Engineer: The target is an archaeal ArsR family transcriptional regulator, with this sequence: MLQKSLFLKAYGDSPILRVLDFLVTFQDYDYSMKDIAKNAKIGYTTLKLFWKNLVDRKMIKQTRVVGKAKMYKLNTDNPEIKEFIKLYWLVIDRETDRLLKKEKEVTVQH

The starting design is a minibinder of 94 residues: QAEAMRERMEAFMAAMRELQREVEAAEESGDTGDLRRLSELIREATEEYFELIDEFEEKEEEYDEEEREDLEELAYKAEGALQRLLRAMQIAEQ

The predicted pose of the binder on its target:
Amino acid sequence: MLQKSLFLKAYGDSPILRVLDFLVTFQDYDYSMKDIAKNAKIGYTTLKLFWKNLVDRKMIKQTRVVGKAKMYKLNTDNPEIKEFIKLYWLVIDRETDRLLKKEKEVTVQH
Amino acid sequence: QAEAMRERMEAFMAAMRELQREVEAAEESGDTGDLRRLSELIREATEEYFELIDEFEEKEEEYDEEEREDLEELAYKAEGALQRLLRAMQIAEQ
């Protein structure tokens, strides 16, 4: 994944936003904490600093255990998460349109 | 080298747009078997995206500044295309 995704480029690049960006993008899947840190490109120690707060606020939920690894995903039943997802997709869609519209305007204009 | 990466990114974007059209068609027809097949293809596509970006980042220093900026813009377009496909699938599975 790019160091700054479309969402991070628009909203700022922080460890917690990197985690949310990853989890919203792939909200149909669950991951271990190690996998989340790897895919969000943050240190596992850094993830541990705010993980408990995310779980306690019900932003993230445990789904299952695979071997010794606890698996987690975004808690889409949480109203706060539902609103964040709406904002997330709005930002992504607008940024994508801006890139495509800019290219199309250049092509039409001599 | 930059031309090969550009072609891969553009091919990926075209494939994502085609898959998005298939998801939307399967949703309209109510073809749950086709949606299940497409879900597996989309999972494979997300893995391909990560591999494509990892390769771009590994070779980034091999490109001149103009090439790197052009490829980075294409990478963002590829991200957008994949994310629109993922959203279409999430809506279809509701």

Where do they meet?

Analyst: Every structure and outcome here comes from computation, with nothing measured in an experiment. Binder helix 2 lies against the target's Met1, Leu2, Phe26, Tyr29 and Lys41. Binder helix 3 touches the target's N-terminal stretch as far as Lys9, the region from Thr25 to Asp28, and a helical face running from Tyr88 to Glu103. That face mixes hydrophobic side chains, such as Trp89 and Leu99, with acidic ones, such as Asp93 and Asp97.

Engineer: Let's call the best design so far the template, and make each new design from it. The first substitution is Gln90Arg, on helix 3, where the glutamine rests against target Gln27. What happens?

Analyst: It is predicted to bind better and becomes the template. Arg90 still touches target Gln27 and adds hydrogen bonds to the backbone of Val24 and Thr25. Arginine is a good partner for backbone carbonyls, though the gain could also come from removing the glutamine.

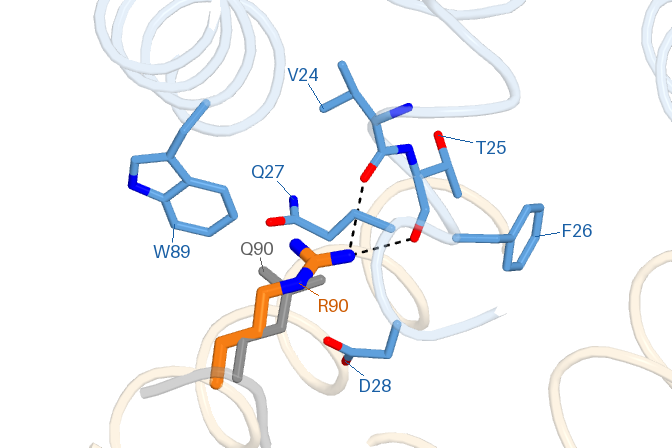
Gln90Arg beside target Val24 to Asp28 and Trp89, with the old side chain gray, the new one orange and target residues blue. These views use one predicted model apiece and draw its polar contacts as dashes; the discussion ignores those that don't recur across predictions.

Engineer: Next is Glu60Ala/Glu72Asp/Arg90Lys. Glu60 on helix 2 and Glu72 on helix 3 only graze target Leu2, while Arg90 makes those backbone bonds.

Analyst: This design scores far below the template and is dropped. It has no reliable placement on the target, so there are no new contacts to interpret, and the loss cannot be assigned to any one substitution.

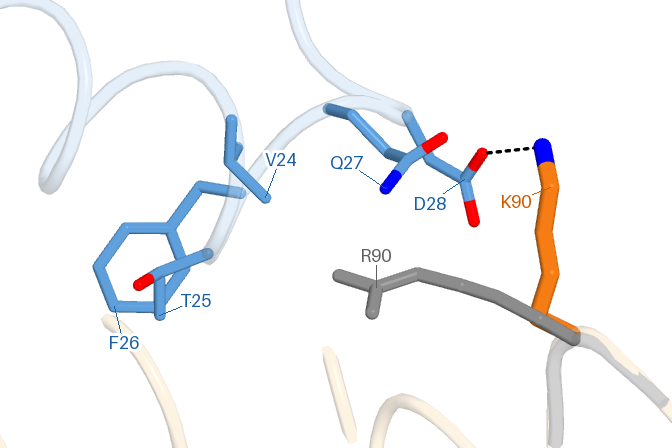
Arg90Lys, shown with target residues Val24 to Asp28.

Engineer: What about Leu82Phe? That helix 3 leucine sits against target Phe26.

Analyst: The substitution is predicted to improve binding, and it is kept. Phe82 itself only brushes target Phe26. Elsewhere, binder Phe50 shifts from target Phe22 to Met1, and binder Ile53 and Ala75 pick up target Leu2, while some packing on target Tyr29 and Thr25 is lost. The larger ring may help indirectly, by adjusting how the helices meet the target's N-terminus.

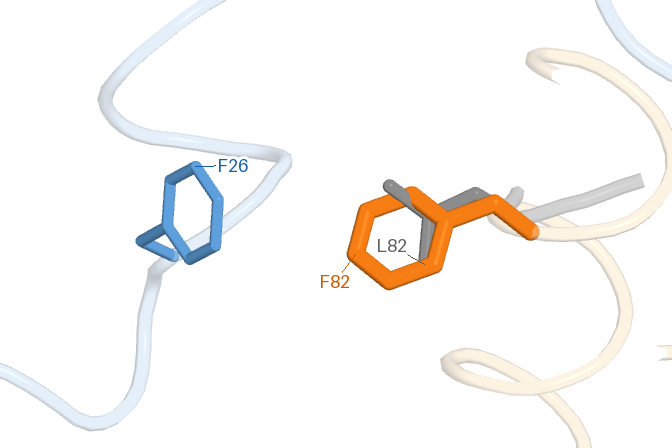
Leu82Phe next to target Phe26.

Engineer: Now Asp54Glu/Gln83Asn/Arg90Ser. Asp54, on helix 2, has no lasting contact. Gln83, on helix 3, hydrogen bonds to target Thr25 and Tyr88 and lies against Trp89 and Ile92. Arg90 still reaches target Val24, Thr25 and Gln27.

Analyst: It is predicted to bind much worse, with no trustworthy bound arrangement, so the template stands. Asparagine is one carbon shorter than glutamine and may fail to span the gap between target Thr25 and Tyr88. That is only a suspicion, since the other substitutions come with it.

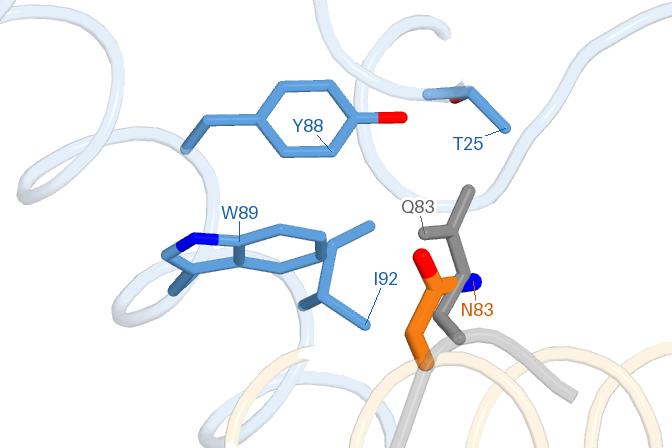
Gln83Asn among target Thr25, Tyr88, Trp89 and Ile92.

Engineer: Lys77Tyr/Arg87Asn/Arg90Ser is all on helix 3. Lys77 touches target Leu99 and forms a salt bridge with Glu103, Arg87 lies on target Trp89, and Arg90 is as before.

Analyst: Together they are predicted to impair binding severely, and none is kept. The complex is too uncertain to read. Each substitution removes a positive charge near acidic parts of the target, which may matter, as may taking an arginine off the tryptophan ring. Their effects cannot be separated here.

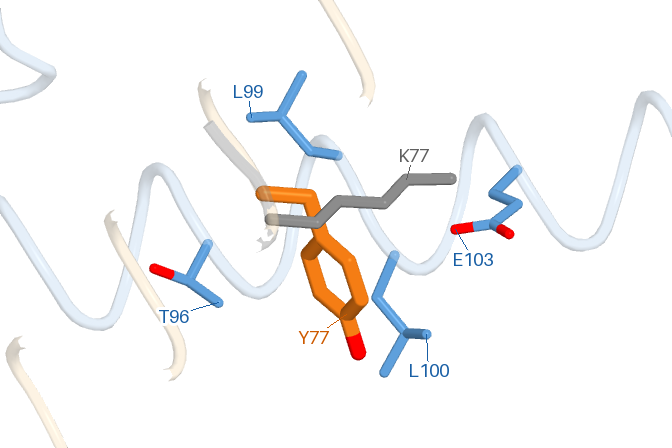
Lys77Tyr with target Thr96, Leu99, Leu100 and Glu103.

Engineer: On helix 1, Arg17 makes only glancing contact with target Leu100. How does Arg17Leu fare?

Analyst: It scores about level with the template and is not adopted. Leu17 has no persistent target contact. Binder Gln83 gains packing on target Thr25, and binder Lys77 loses packing on target Glu103. In this setting, position 17 seems too peripheral to matter much.

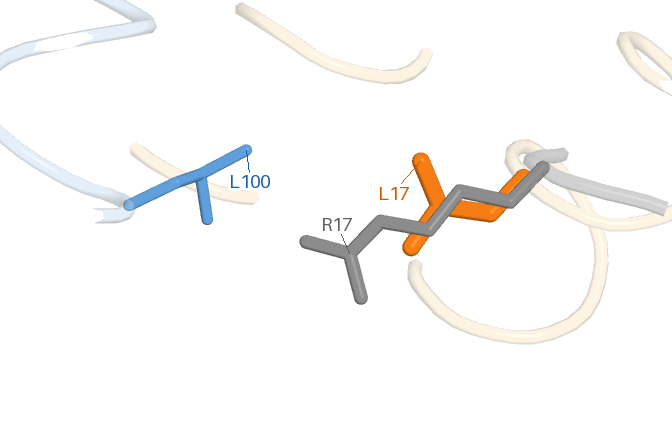
Arg17Leu near target Leu100.

Engineer: And Arg90Ala alone? That replaces the side chain that bonds to the backbone of target Val24 and Thr25 and touches Gln27.

Analyst: Predicted binding is essentially unchanged, and the template keeps Arg90. Ala90 settles against target Trp89 and binder Arg43 regains target Tyr29, while binder Phe56 and Ala75 lose target Leu2. The arginine's hydrogen bonds therefore look replaceable. This also suggests that losing Arg90 does not by itself explain the poor combined designs, although neither lysine nor serine is tested alone.

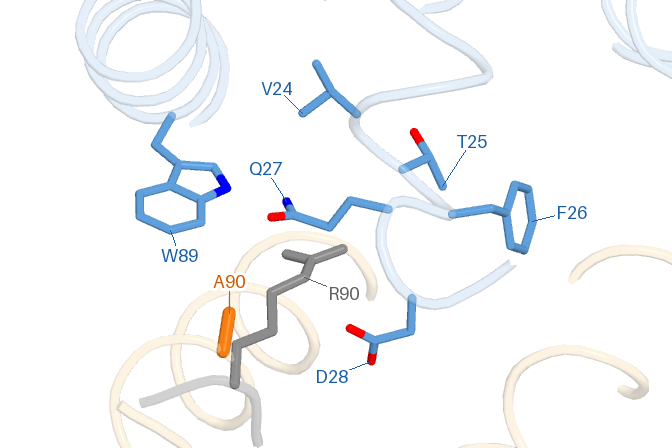
Arg90Ala alongside target Val24 to Asp28 and Trp89.

Engineer: Arg84, on helix 3, forms salt bridges with target Asp93 and Asp97, bonds to the Asp93 backbone and leans on Thr96. What does Arg84Asn do?

Analyst: The design falls far below the template in score, so Arg84 stays. Asn84 scarcely reaches target Asp93, the salt bridges are gone, and binder Lys77 also loses its packing on target Glu103. Because this substitution comes alone, it is good evidence that the acidic patch favors a long, positively charged side chain.

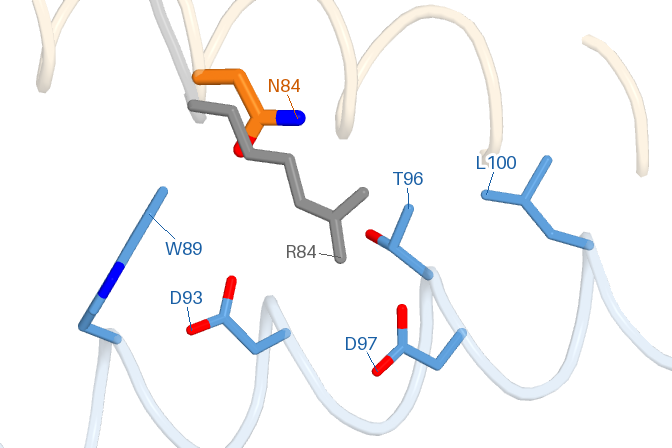
Arg84Asn facing target Trp89, Asp93, Thr96, Asp97 and Leu100.

Engineer: Then Tyr76Arg, also on helix 3. The tyrosine contacts target Leu2, Ser5, Leu6 and Lys9, and hydrogen bonds to the backbone of Lys4.

Analyst: That is predicted to bind worse and is set aside. Arg76 keeps the backbone bond and the contact with target Leu6, but gives up the other packing and puts a positive charge near target Lys9. Other binder contacts with target Met1, Leu2 and Gln3 also disappear. Repulsion and a looser fit at the N-terminus probably both contribute.

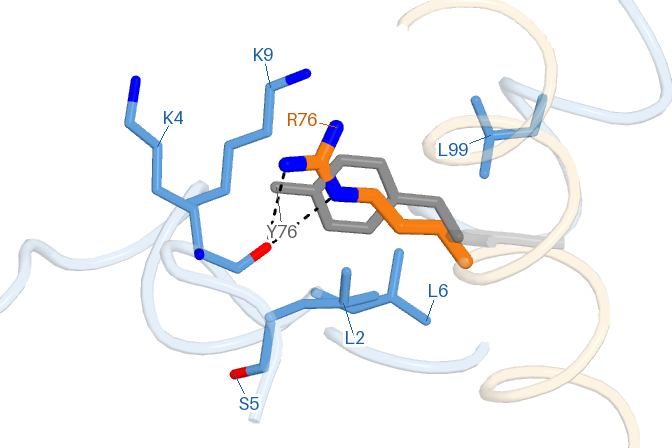
Tyr76Arg with target Leu2, Lys4, Ser5, Leu6, Lys9 and Leu99.

Engineer: What about Tyr76Ile, starting from the same tyrosine contacts?

Analyst: Isoleucine is predicted to impair binding greatly, and the template is unchanged. No dependable bound structure emerges. A short, branched side chain may lose the tyrosine's reach while offering no polar interaction in return, so hydrophobicity alone appears insufficient here.

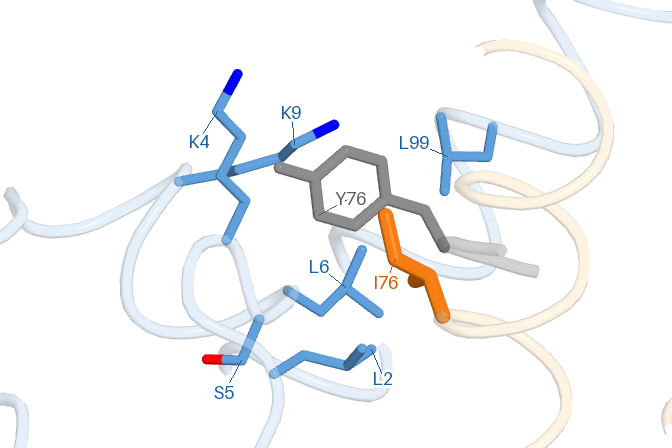
Tyr76Ile with target Leu2, Lys4, Ser5, Leu6, Lys9 and Leu99.

Engineer: Consider Arg17Leu/Lys77Met/Ala81Thr/Leu86Ile. Arg17 grazes target Leu100, and Lys77 lies against target Leu99 and Glu103, pairing with the latter's charge. On helix 3, Ala81 has no stable contact and Leu86 just reaches target Thr25.

Analyst: This design scores above the template and replaces it. Met77 gives up the salt bridge but lies across target Leu99, Leu100 and Glu103. Thr81 and Ile86 lightly touch target Thr96 and Thr25, respectively, and Leu17 has no steady partner. Binder Glu73 gains a salt bridge with target Lys102, binder Arg90 reaches target Asp28, and target Met1 trades binder Phe50 and Ile53 for Glu79. Flexible, nonpolar methionine plausibly suits the target's leucines, but the credit belongs to the whole set.

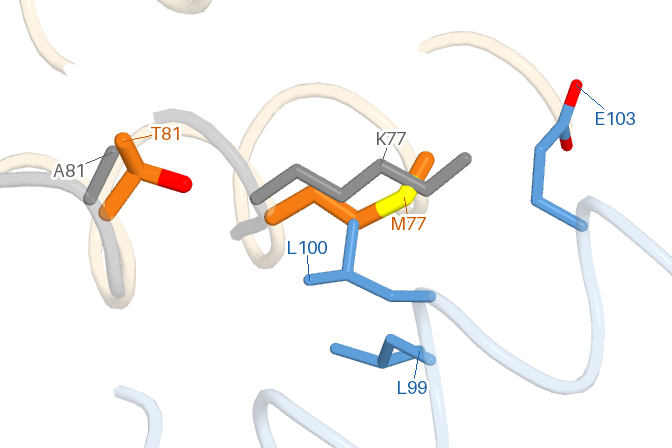
Lys77Met and Ala81Thr opposite target Leu99, Leu100 and Glu103.

Engineer: Next comes Glu10Arg/Tyr76Glu/Glu93Arg. Glu10, on helix 1, has no regular contact. Tyr76 still lies along the target's N-terminal stretch, and binder Glu93, at the end of helix 3, sits near the like charge of target Asp28.

Analyst: The combination is predicted to bind better, and all of it carries forward. Arg10 forms a salt bridge with target Glu103. Glu76 touches target Leu6 and forms a salt bridge with Lys9, while Arg93 has no steady contact but removes the like-charge pairing. Binder Glu60 also pairs with target Lys4, and binder Thr81 meets target Leu100. Against that, some contacts with target Leu2 and Gln3 go, and binder Glu79 nears target Asp21. Better charge matching overall is a likely reason, though no substitution is isolated.

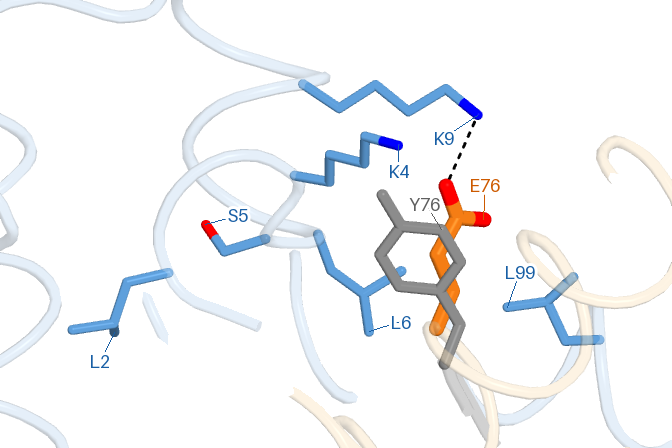
Tyr76Glu with target Leu2, Lys4, Ser5, Leu6, Lys9 and Leu99.

Engineer: Glu73, on helix 3, rests on target Leu99 and pairs with Lys102. How does Glu73Asp compare?

Analyst: The two score about the same, so Glu73 remains. Asp73 keeps both interactions, which suggests that either length of acid will serve. Elsewhere, contacts with target Leu2 and Gln3 return as the salt bridge to Lys4 is lost.

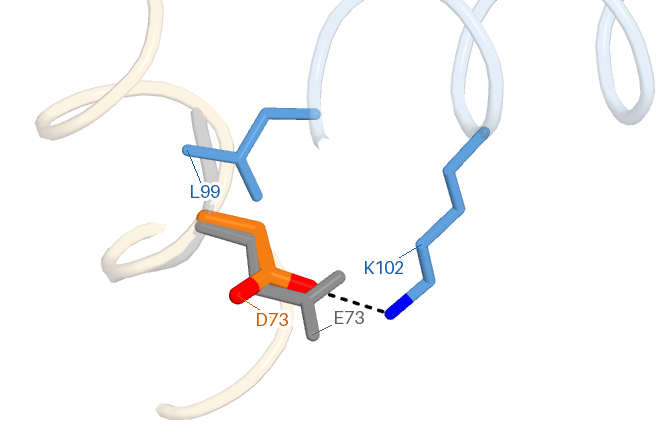
Glu73Asp beside target Leu99 and Lys102.

Engineer: Ile86Leu restores the starting residue where isoleucine only skims target Thr25. What follows?

Analyst: There is no appreciable change in predicted binding, and Ile86 stays. Leu86 sits more fully against target Thr25 and Phe26, with the same shifts at the target's N-terminus as in the previous design. Extra contact need not bring a gain, and Leu86Ile probably contributes little to the set that introduces it.

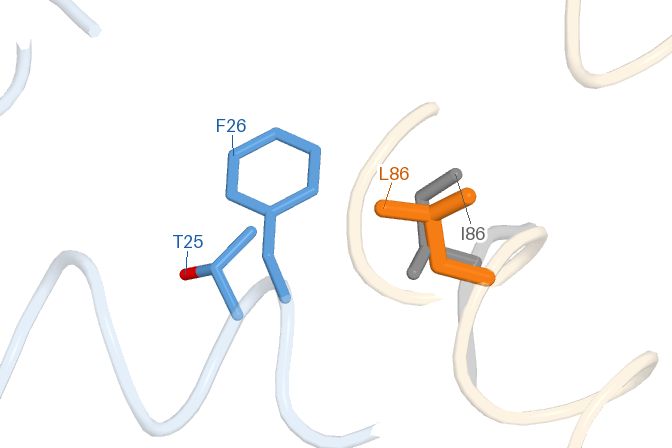
Ile86Leu next to target Thr25 and Phe26.

Engineer: Back on helix 1, Met13 is in faint contact with target Leu100. What about Met13Val?

Analyst: Valine is predicted to improve binding and joins the template. Its own contact with target Leu100 is still faint, but binder Leu17, a helical turn away, now rests on that leucine. Binder Glu57 regains its bond to the backbone of target Gln3, while binder Glu60 loses target Lys4. A smaller residue at position 13 may let its neighbors settle closer.

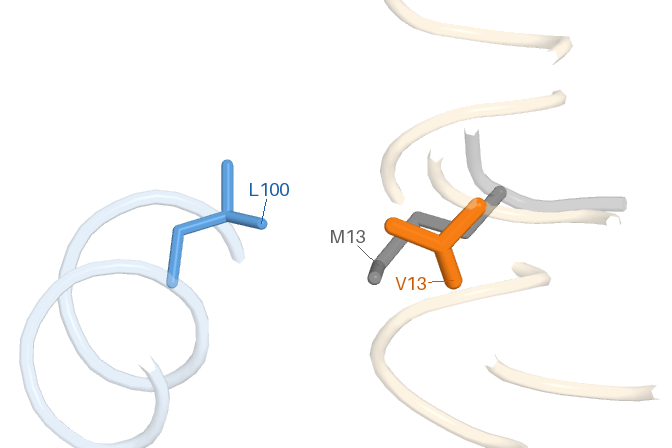
Met13Val near target Leu100.

Engineer: And Val13Ala, shrinking the side chain that just brushes target Leu100?

Analyst: It scores on a par with the template, which keeps Val13. Ala13 has no sustained target contact, and the other contacts hold. That fits the idea that shedding methionine's bulk matters more than anything valine touches.

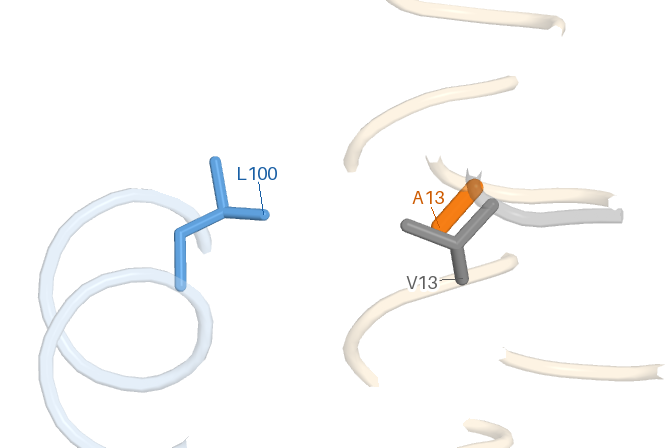
Val13Ala near target Leu100.

Engineer: Glu22Gln changes a helix 1 residue with no consistent target contact. How does it do?

Analyst: It is predicted to bind about equally well and is not taken up. Gln22 finds no partner either, so this charge is probably too far from the target to count.

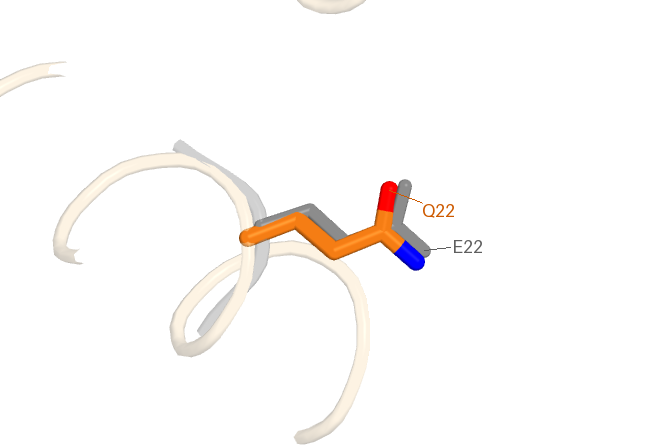
Glu22Gln, with no target residue near enough to be drawn.

Engineer: Which design is best overall?

Analyst: It is the template that Met13Val produces, and it is predicted to bind far better than the start, with a confidently modelled interface. It carries Glu10Arg/Met13Val/Arg17Leu/Tyr76Glu/Lys77Met/Ala81Thr/Leu82Phe/Leu86Ile/Gln90Arg/Glu93Arg.

Its sequence is: QAEAMRERMRAFVAAMLELQREVEAAEESGDTGDLRRLSELIREATEEYFELIDEFEEKEEEYDEEEREDLEELAEMAEGTFQRLIRAMRIARQ

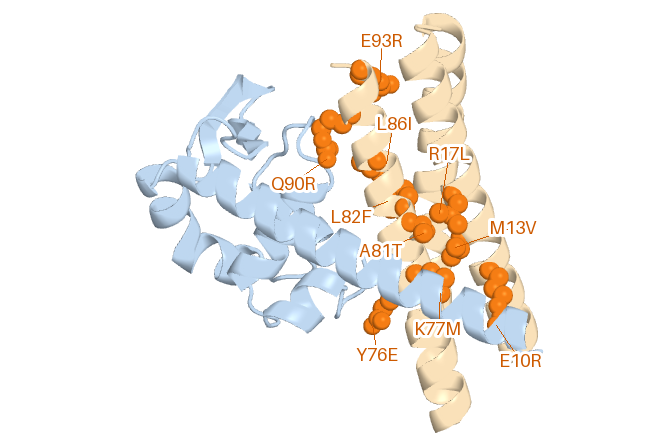
The whole final complex, with the target pale blue, the binder pale orange and side chains that differ from the start as orange spheres.

Engineer: So what does this target want from a binder?

Analyst: The predictions favor an interface carried by helix 3, with charges matched to each patch. The clearest case is binder Arg84 against target Asp93 and Asp97. Nearby, they favor keeping Gln83 for target Thr25 and Tyr88, and Arg87 for target Trp89 and Asp93, though that evidence comes from combined substitutions. With the same caveat, they favor binder Arg10 opposite target Glu103, Glu76 opposite target Lys9, and Met77 on target Leu99 and Leu100. Either acid at position 73 suits target Lys102.

Around this core, they favor Phe82 by target Phe26 and a small side chain at position 13, while hydrophobic residues on helix 2 cover target Met1, Leu2 and Phe26. Position 86 accepts leucine or isoleucine, and position 90 arginine or alanine. They argue against a short neutral residue at 84, against arginine or isoleucine at 76 and, less certainly, against shortening Gln83 or stripping several positive charges from helix 3 at once.